# A nanobody against a Selaginella moellendorffii PABS domain-containing protein

The binder covered a patch of the Selaginella moellendorffii PABS domain-containing protein where helix, strand and loop met. The helical part was largely acidic with an arginine among its charges, the strands mixed polar and hydrophobic side chains, and the loop was rich in glycine.

Target sequence: MFIDEFSSLPPIIPRGPIAILGLGGGTAARLLLHLWPERELIGWEIDEILIDKARDYLGLSELEGKNKHGGGLTIHIDDALSDANDPEGGFAGIVVDLFSNGDVLPVLKEAETWFKLRKRLRPGGRIMINCVEEQRRGHDDDETLQSTITGENHAR

Starting nanobody (VHH): QVQLVETGGGLVQAGGSLRLSCAASGRPISKFAIAWFRQAPGTEREFVALITREGRTKYADSVKGRFVISRDNDKNMAYLQMNSLKSEDTAIYYCGASPWNPYGRPYELDQYDYWGQGTQVTVSS

Predicted structure:
């Protein structure tokens, strides 16, 4: 089951690392570590300049490393859809937050992408999609659930 | 498990230069942020420099502009180039490895899960 609000997911997923695909300025990481500071987060972001700016101006560096509760953030500047640097045993959760020009990446609209993402999960692991306000599509009921997450169309 | 071995320490005159090496084995150094720490007799181990897995660096104020940390993932090595050495740089130098990439908290010893045995650097006047 996909959860409508990713901030409510950590209590219902197994123990283990949580991937953030599309770390950006670190908003999702900051929220998750605020709510569950004991979680290990591993963030991917391909835009090195964005990461540099976020470290310098948005407090991203303060999230990096092990905090006093045992959790923290590790950052990979690399393609988020590559599994080359995945932890042994897979992820307990994967947060998908990949955007281009105000929309999710086109590759996330393909079912194959979501099958590959599921292979990166440990048993009981869940994929979580960051809900962002986007245009509503004139589609059936499933589209209402996916108004900000075009990846939901492709995860099915 | 990764093992770290420091080399390159020795006796050097003030104003001189020395290059320390940190050789990793067991696991690729590319999986870790690497830091150098140093400890003079009767003191606590103090931060010198950090290089993240992506190659971004951070330095203690006391060595900024004089020391350069670097890494060579293909050779499984990290380095500390020490220039314009002063007597107060005399210490045992340790390399440490962190899976956490602790850019915002490089000074905290518990960020580093693995340590070498250290190499002595002695700077004479």
């Amino acid at each position: 089951m996909f959860i409508d609000e990713f901030s409510s997911l950590p209590p219902i997923i197994p123990r283990g690392p949580i991937a953030i695909l599309g770390l950006g300025g670190g908003t999702a990481a900051r929220l998750l570590l605020h709510l569950w500071p004991e979680r290990e987060l591993i963030g991917w972001e391909i835009d090195e300049i964005l990461i540099d700016k976020a470290r310098d101006y948005l407090g991203l560096s303060e999230l990096e490393g092990k905090n006093k509760h045992g959790g923290g953030l590790t950052i990979h500047i690399d393609d988020a859809l590559s599994d080359a640097n995945d932890p042994e045993g897979g992820f307990a959760g994967i947060v998908v937050d990949l955007f281009s020009n105000g929309d999710v990446l086109p590759v996330l609209k393909e079912a194959e992408t979501w099958f590959k993402l599921r292979k990166r999960l440990r048993p009981g692991g869940r994929i979580m999609i960051n809900c962002v306000e986007e245009q509503r599509r004139g589609h059936d009921d499933d589209e209402t659930l996916q108004s900000t997450i075009t990846g939901e169309n492709h995860a099915r | 498990q990764v093992q770290l071995v420091e080399t390159g320490g020795g006796l050097v005159q003030a104003g001189g230069s020395l290059r320390l090496s940190c050789a990793a084995s067991g696991r690729p150094i590319s999986k870790f942020a690497i830091a150098w720490f140093r400890q003079a007799p009767g003191t606590e181990r103090e931060f010198v420099a950090l290089i993240t897995r992506e190659g971004r660096t951070k330095y203690a104020d006391s060595v900024k502009g004089r020391f350069v940390i670097s890494r060579d993932n293909d050779k499984n090595m990290a380095y500390l180039q020490m220039n314009s050495l002063k007597s107060e740089d005399t210490a045992i130098y340790y390399c440490g490895a962190s899976p956490w990439n602790p850019y915002g908290r490089p000074y905290e010893l518990d960020q580093y899960d693995y340590w070498g045995q250290g190499t002595q650097v002695t700077v004479s006047s």

Numbering runs sequentially along each chain and follows no antibody scheme. Every complex described here was modelled, and every binding outcome was predicted from those models rather than measured.

## Trial 1: Q111W and D113E

In the binder's CDR3, Q111 lay against target G65 and K66 and hydrogen-bonded to the K66 backbone, while D113 only grazed K66. Incorporating Q111W and D113E reduced predicted affinity sharply. The variant could not be placed reliably, so its contacts were unknown. Tryptophan may have been too bulky for a polar backbone contact, but the edits were not separated. The starting design remained the current lead.

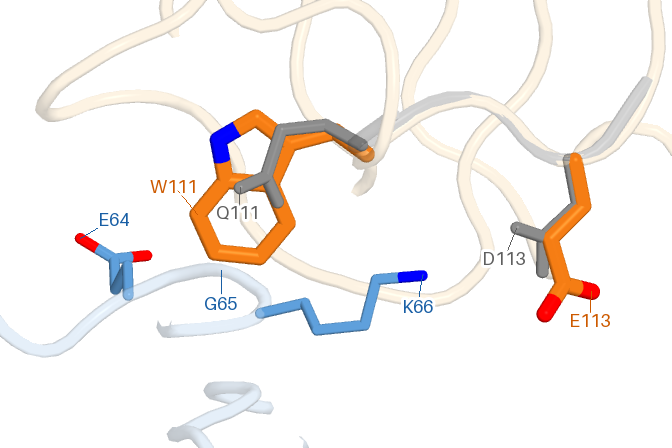
Q111W and D113E laid onto the earlier pose near target E64, G65 and K66, with old side chains gray, new ones orange and target residues blue. In every panel, a dashed line is a polar contact in that particular model; the text goes by what most predictions agree on, which may be fewer bonds.

## Trial 2: R56Q and D113V

R56 in CDR2 formed salt bridges with target D52 and D56, close to the like charge of target R55; binder D113 brushed target K66. When the binder took on R56Q and D113V, its modelled engagement was impaired. No dependable pose emerged. Removing a positive charge from between acidic partners was a plausible cause, though valine may have contributed. Neither edit was kept.

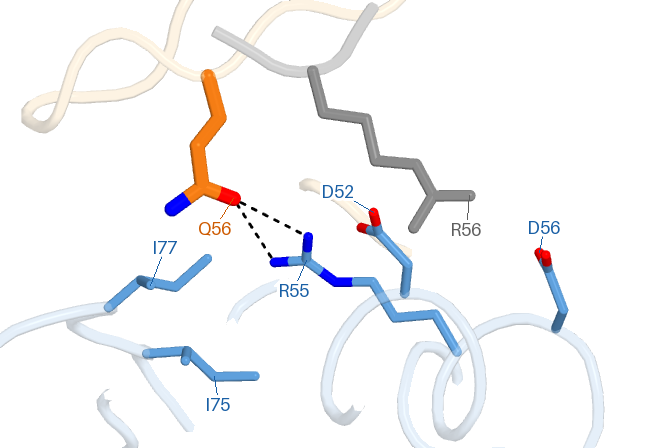
R56Q beside target D52, R55 and D56.

## Trial 3: N101G and P102K

N101G and P102K altered CDR3 residues that lightly touched target E64 and G65, with N101 also skimming R55 and I75. Predicted affinity worsened greatly, and the lead stood. The variant's placement was uncertain, and such faint contacts did not explain the loss. Adding glycine while removing proline may have loosened the loop.

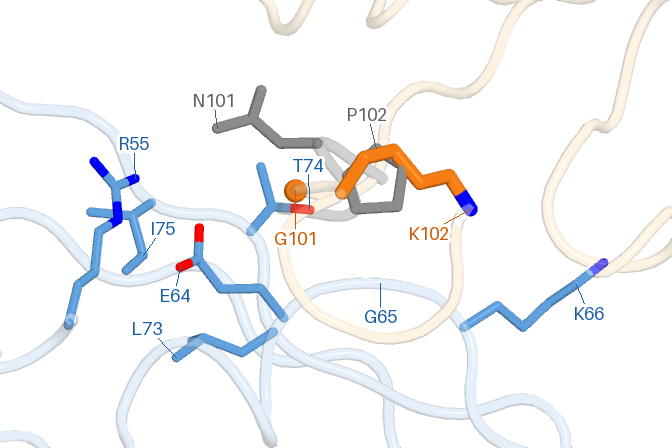
N101G and P102K near target R55, E64, G65 and I75.

## Trial 4: R53T and W100R

R53 in CDR2 hydrogen-bonded to the backbone of target I75, and W100 in CDR3 rested across target E40, G65, K66, G71 and G72. Following R53T and W100R, the binder was predicted to bind more weakly, and both were dropped. The model gave no trustworthy pose. Glycines leave backbone exposed to a flat ring, so losing tryptophan could have mattered, as could shortening residue 53.

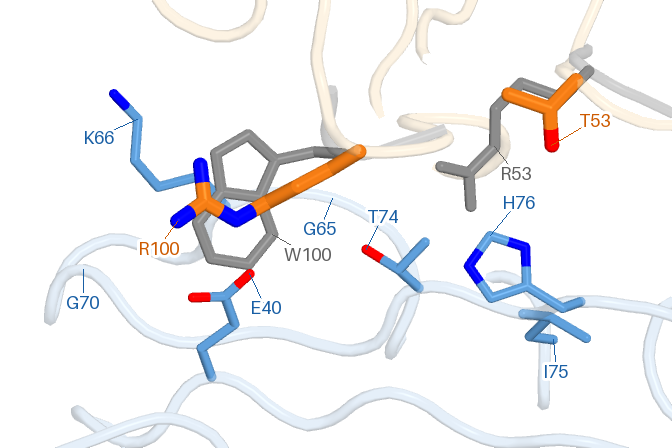
W100R and R53T with target E40, G65, K66 and I75.

## Trial 5: P99K

P99 in CDR3 made only glancing contact with target T74. P99K seemed to help predicted binding, and the variant became the current lead. K99 formed a salt bridge with target E40. That pairing apparently outweighed the loss of hydrogen bonds from binder R105 to target G65 and from binder D110 to target K66, along with binder Q111's packing against G65.

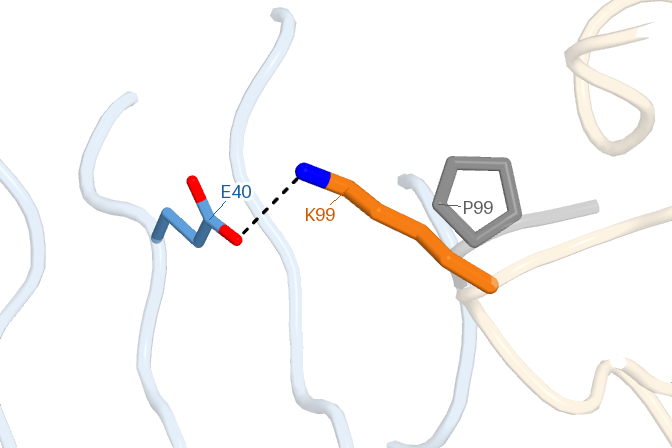
P99K with target E40.

## Trial 6: R53W and D110E

Binder R53 still bonded to the backbone of target I75, while D110 in CDR3 now scarcely reached target K66. Incorporating R53W and D110E boosted predicted affinity, and both joined K99 in the current lead. W53 lay against target T74 and H76, whereas E110 stayed marginal. Binder E54 lost its packing on target I77, and binder N101 a hydrogen bond to target E64. Aromatic packing along the strand was the likelier source of the gain, although it was not tested alone.

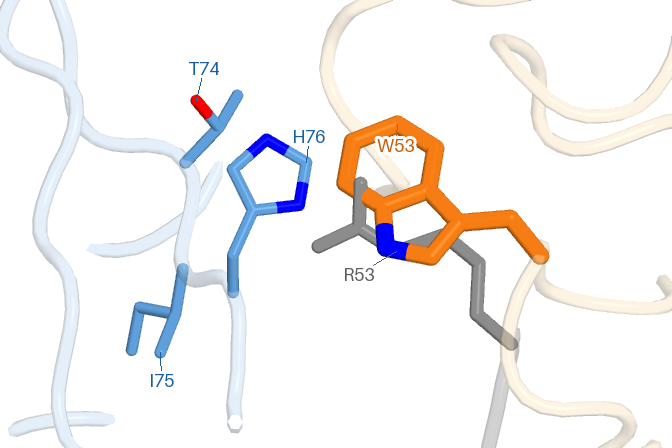
R53W beside target T74, I75 and H76.

## Trial 7: W53S and K58Y

In CDR2, W53 covered target T74 and H76, and K58 had no stable partner. With W53S and K58Y, the binder's engagement was expected to be severely impaired, so the lead was unchanged. Neither new residue held a contact. Serine was probably too small to cover the strand, though a cost from tyrosine could not be excluded.

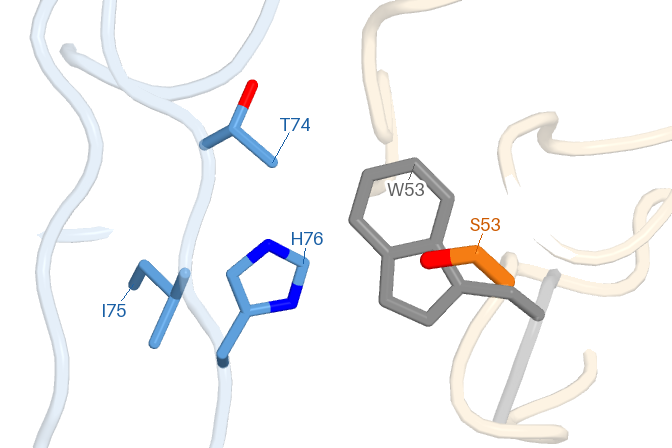
W53S beside target T74, I75 and H76.

## Trial 8: R27N

R27N changed a CDR1 residue with no lasting target contact. Computed affinity was roughly maintained, and the edit was not carried forward. N27 likewise found no partner, which suggested a position outside the working interface. Binder K31 lost a hydrogen bond to the backbone of target A84, and binder W53 its packing on target H76, at no evident cost.

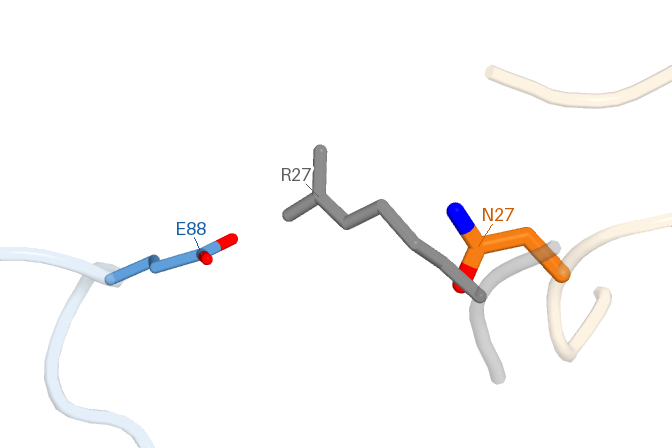
R27N with target E88.

## Trial 9: R56P

In the current lead, binder R56 sat near the like charge of target R55 without a steady salt bridge. Following R56P, the binder bound more weakly in the prediction, and arginine stayed. P56 made no persistent contact, although binder Y103 and Q111 gained packing on target R55 and G65, respectively. The contacts did not explain the decline; proline may have strained CDR2 or given up a longer-range attraction to the acidic helix.

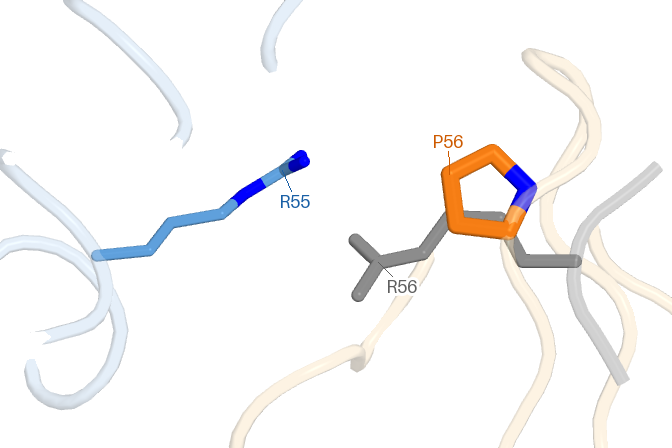
R56P near target R55.

## Trial 10: W53R and K99P

W53R and K99P restored starting residues where binder W53 met target T74 and H76 and binder K99 paired with target E40. Together they seemed to hurt predicted binding badly, and the lead held. R53 and P99 only skimmed the strand. Binder E54 lost its salt bridge to target R55 and binder K31 its bond to target A84, while the backbone of binder E110 gained a hydrogen bond to target K66. The result supported the joint value of ring and charge without apportioning it.

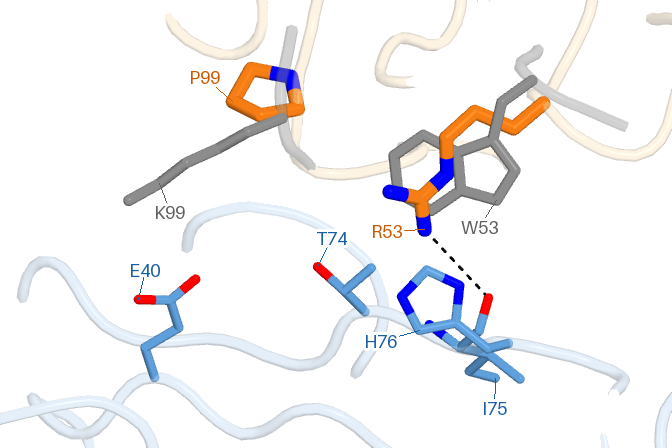
W53R and K99P with target E40, T74, I75 and H76.

## Trial 11: E54D, E108P and Q111N

E54 in CDR2 formed a salt bridge with target R55. In CDR3, E108 had no steady contact, and Q111 leaned on target K66 and bonded to its backbone. Incorporating E54D, E108P and Q111N boosted predicted affinity greatly, giving a new current lead.

N111 kept the backbone bond, P108 held no contact, and D54 gave up the salt bridge and sat near the like charge of target E48. Elsewhere, binder R56 gained a salt bridge to E48, W100 reached target L73, and Y103 settled against target R55. Hydrogen bonds from binder K31 to target A84 and binder R105 to target E62 disappeared. Shorter side chains and a stiffer loop may have let the binder seat better, but no single edit could be credited.

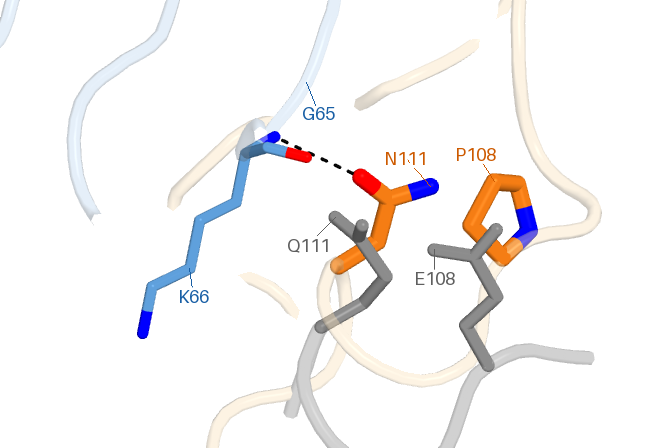
Q111N and E108P with target G65 and K66.

## Trial 12: R56Y

Binder R56 now bridged target E48 and D52, still close to target R55. When the binder took on R56Y, its modelled engagement was heavily impaired, and the edit was discarded. Y56 offered only a hydrogen bond to D52, while binder W100 lost target L73 and binder G104 lost its bond to target S61. A neutral ring apparently could not replace a positive charge between these carboxylates.

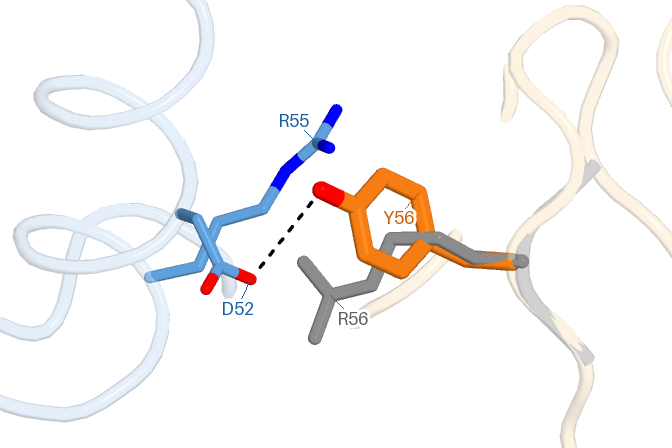
R56Y near target D52 and R55, with the old binder laid onto the new pose.

## Trial 13: R56Y, Y103W and N111K

R56Y, Y103W and N111K came together. Binder R56 paired with target E48 and D52, Y103 rested on target R55 with a backbone hydrogen bond to E64, and N111 bonded to the backbone of target K66. Predicted affinity worsened steeply, leaving the lead in place. No reliable pose was found. Since R56Y alone had been very costly, little could be inferred about the two CDR3 edits.

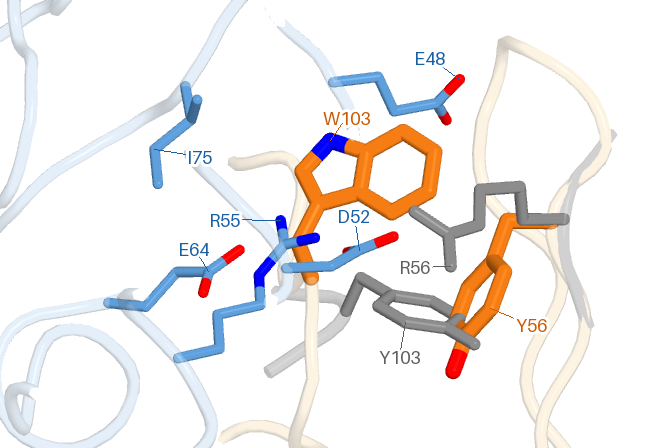
Y103W and R56Y laid onto the earlier pose, with target E48, D52, R55 and E64.

## Trial 14: G104T

G104 in CDR3 hydrogen-bonded through its backbone to target S61 and E64. Following G104T, the binder was expected to bind far more weakly, so glycine was retained. T104 bonded to the S61 backbone and binder K31 regained target A84, but binder R56 lost its salt bridges to target E48 and D52. A branched side chain at this close approach probably shifted the binder enough to disturb CDR2.

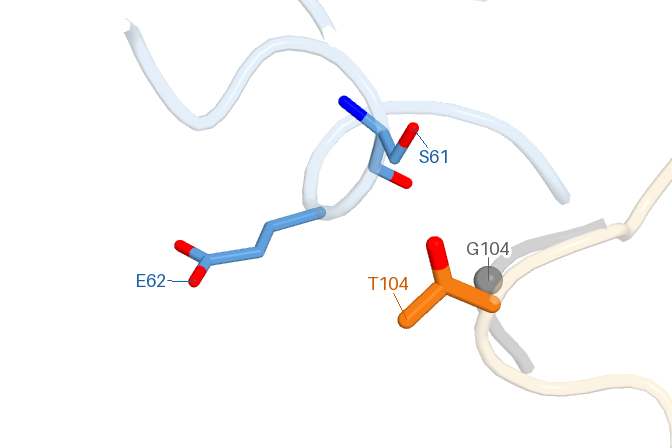
G104T near target S61 and E62, with the old binder laid onto the new pose.

## Trial 15: W100S

Binder W100 spread over target E40, G65, K66, G71, G72 and L73. W100S seemed to hurt computed binding severely and was not adopted. The variant had no well-defined placement. Serine presumably left this broad surface uncovered, and the decline in the trial containing W100R was consistent with a preference for a large ring.

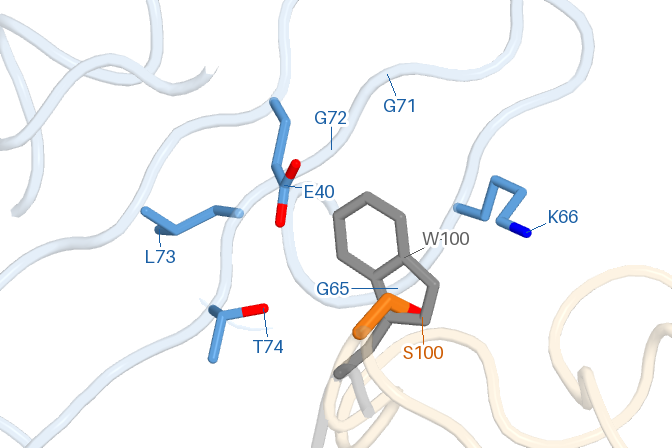
W100S with target E40, G65, K66, G71, G72 and L73.

## Trial 16: R56K, K99V and R105M

Binder R56 paired with target E48 and D52, and K99 with target E40. R105 in CDR3 lay along target S61, E62 and E64 and bonded to the backbones of E64 and K66. Incorporating R56K, K99V and R105M reduced predicted affinity greatly, and the lead was kept. The binder adopted a different pose: K56 had no stable contact, V99 grazed target H154, and M105 lay against target V104, W114 and I129. Losing positive charges may have released it from the acidic site, though the edits' shares were unknown.

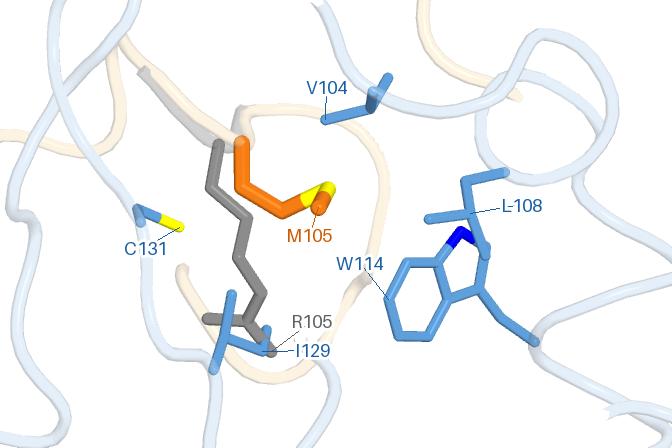
R105M with target V104, W114 and I129, with the old binder laid onto the new pose.

## What the predictions favored

The best design came from trial 11 and was predicted to bind far better than the start, with a confidently modelled interface. It carried R53W, E54D, P99K, E108P, D110E and Q111N.

Final sequence: QVQLVETGGGLVQAGGSLRLSCAASGRPISKFAIAWFRQAPGTEREFVALITWDGRTKYADSVKGRFVISRDNDKNMAYLQMNSLKSEDTAIYYCGASKWNPYGRPYPLENYDYWGQGTQVTVSS

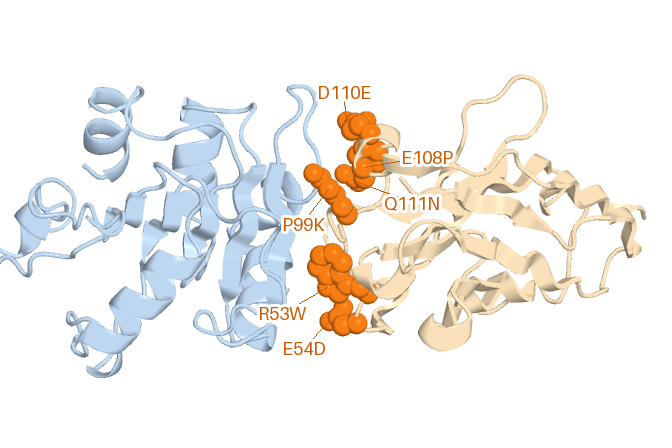
The whole final complex, with the target pale blue, the binder pale orange and side chains that differ from the start as orange spheres.

The predictions favored positive side chains facing the target's acids: arginine at binder position 56 for E48 and D52, and lysine at 99 for E40. They also favored broad aromatic rings, with binder W100 over the glycine-rich loop and, on evidence from combined edits only, W53 on target T74 and H76. Glycine at binder position 104 appeared to allow close backbone bonding to target S61 and E64. Binder Y103, R105 and N111 added packing or backbone hydrogen bonds, though none was tested alone, and D54, P108 and E110 were supported only as parts of groups.

The predictions argued against removing the charge at binder position 56, shrinking either tryptophan, putting a branched residue at 104, or replacing N101 and P102 with glycine and lysine. The modelled target preferred a binder that paired with its acids and covered its loop and strand with rings, while leaving CDR3 room to lie close against it.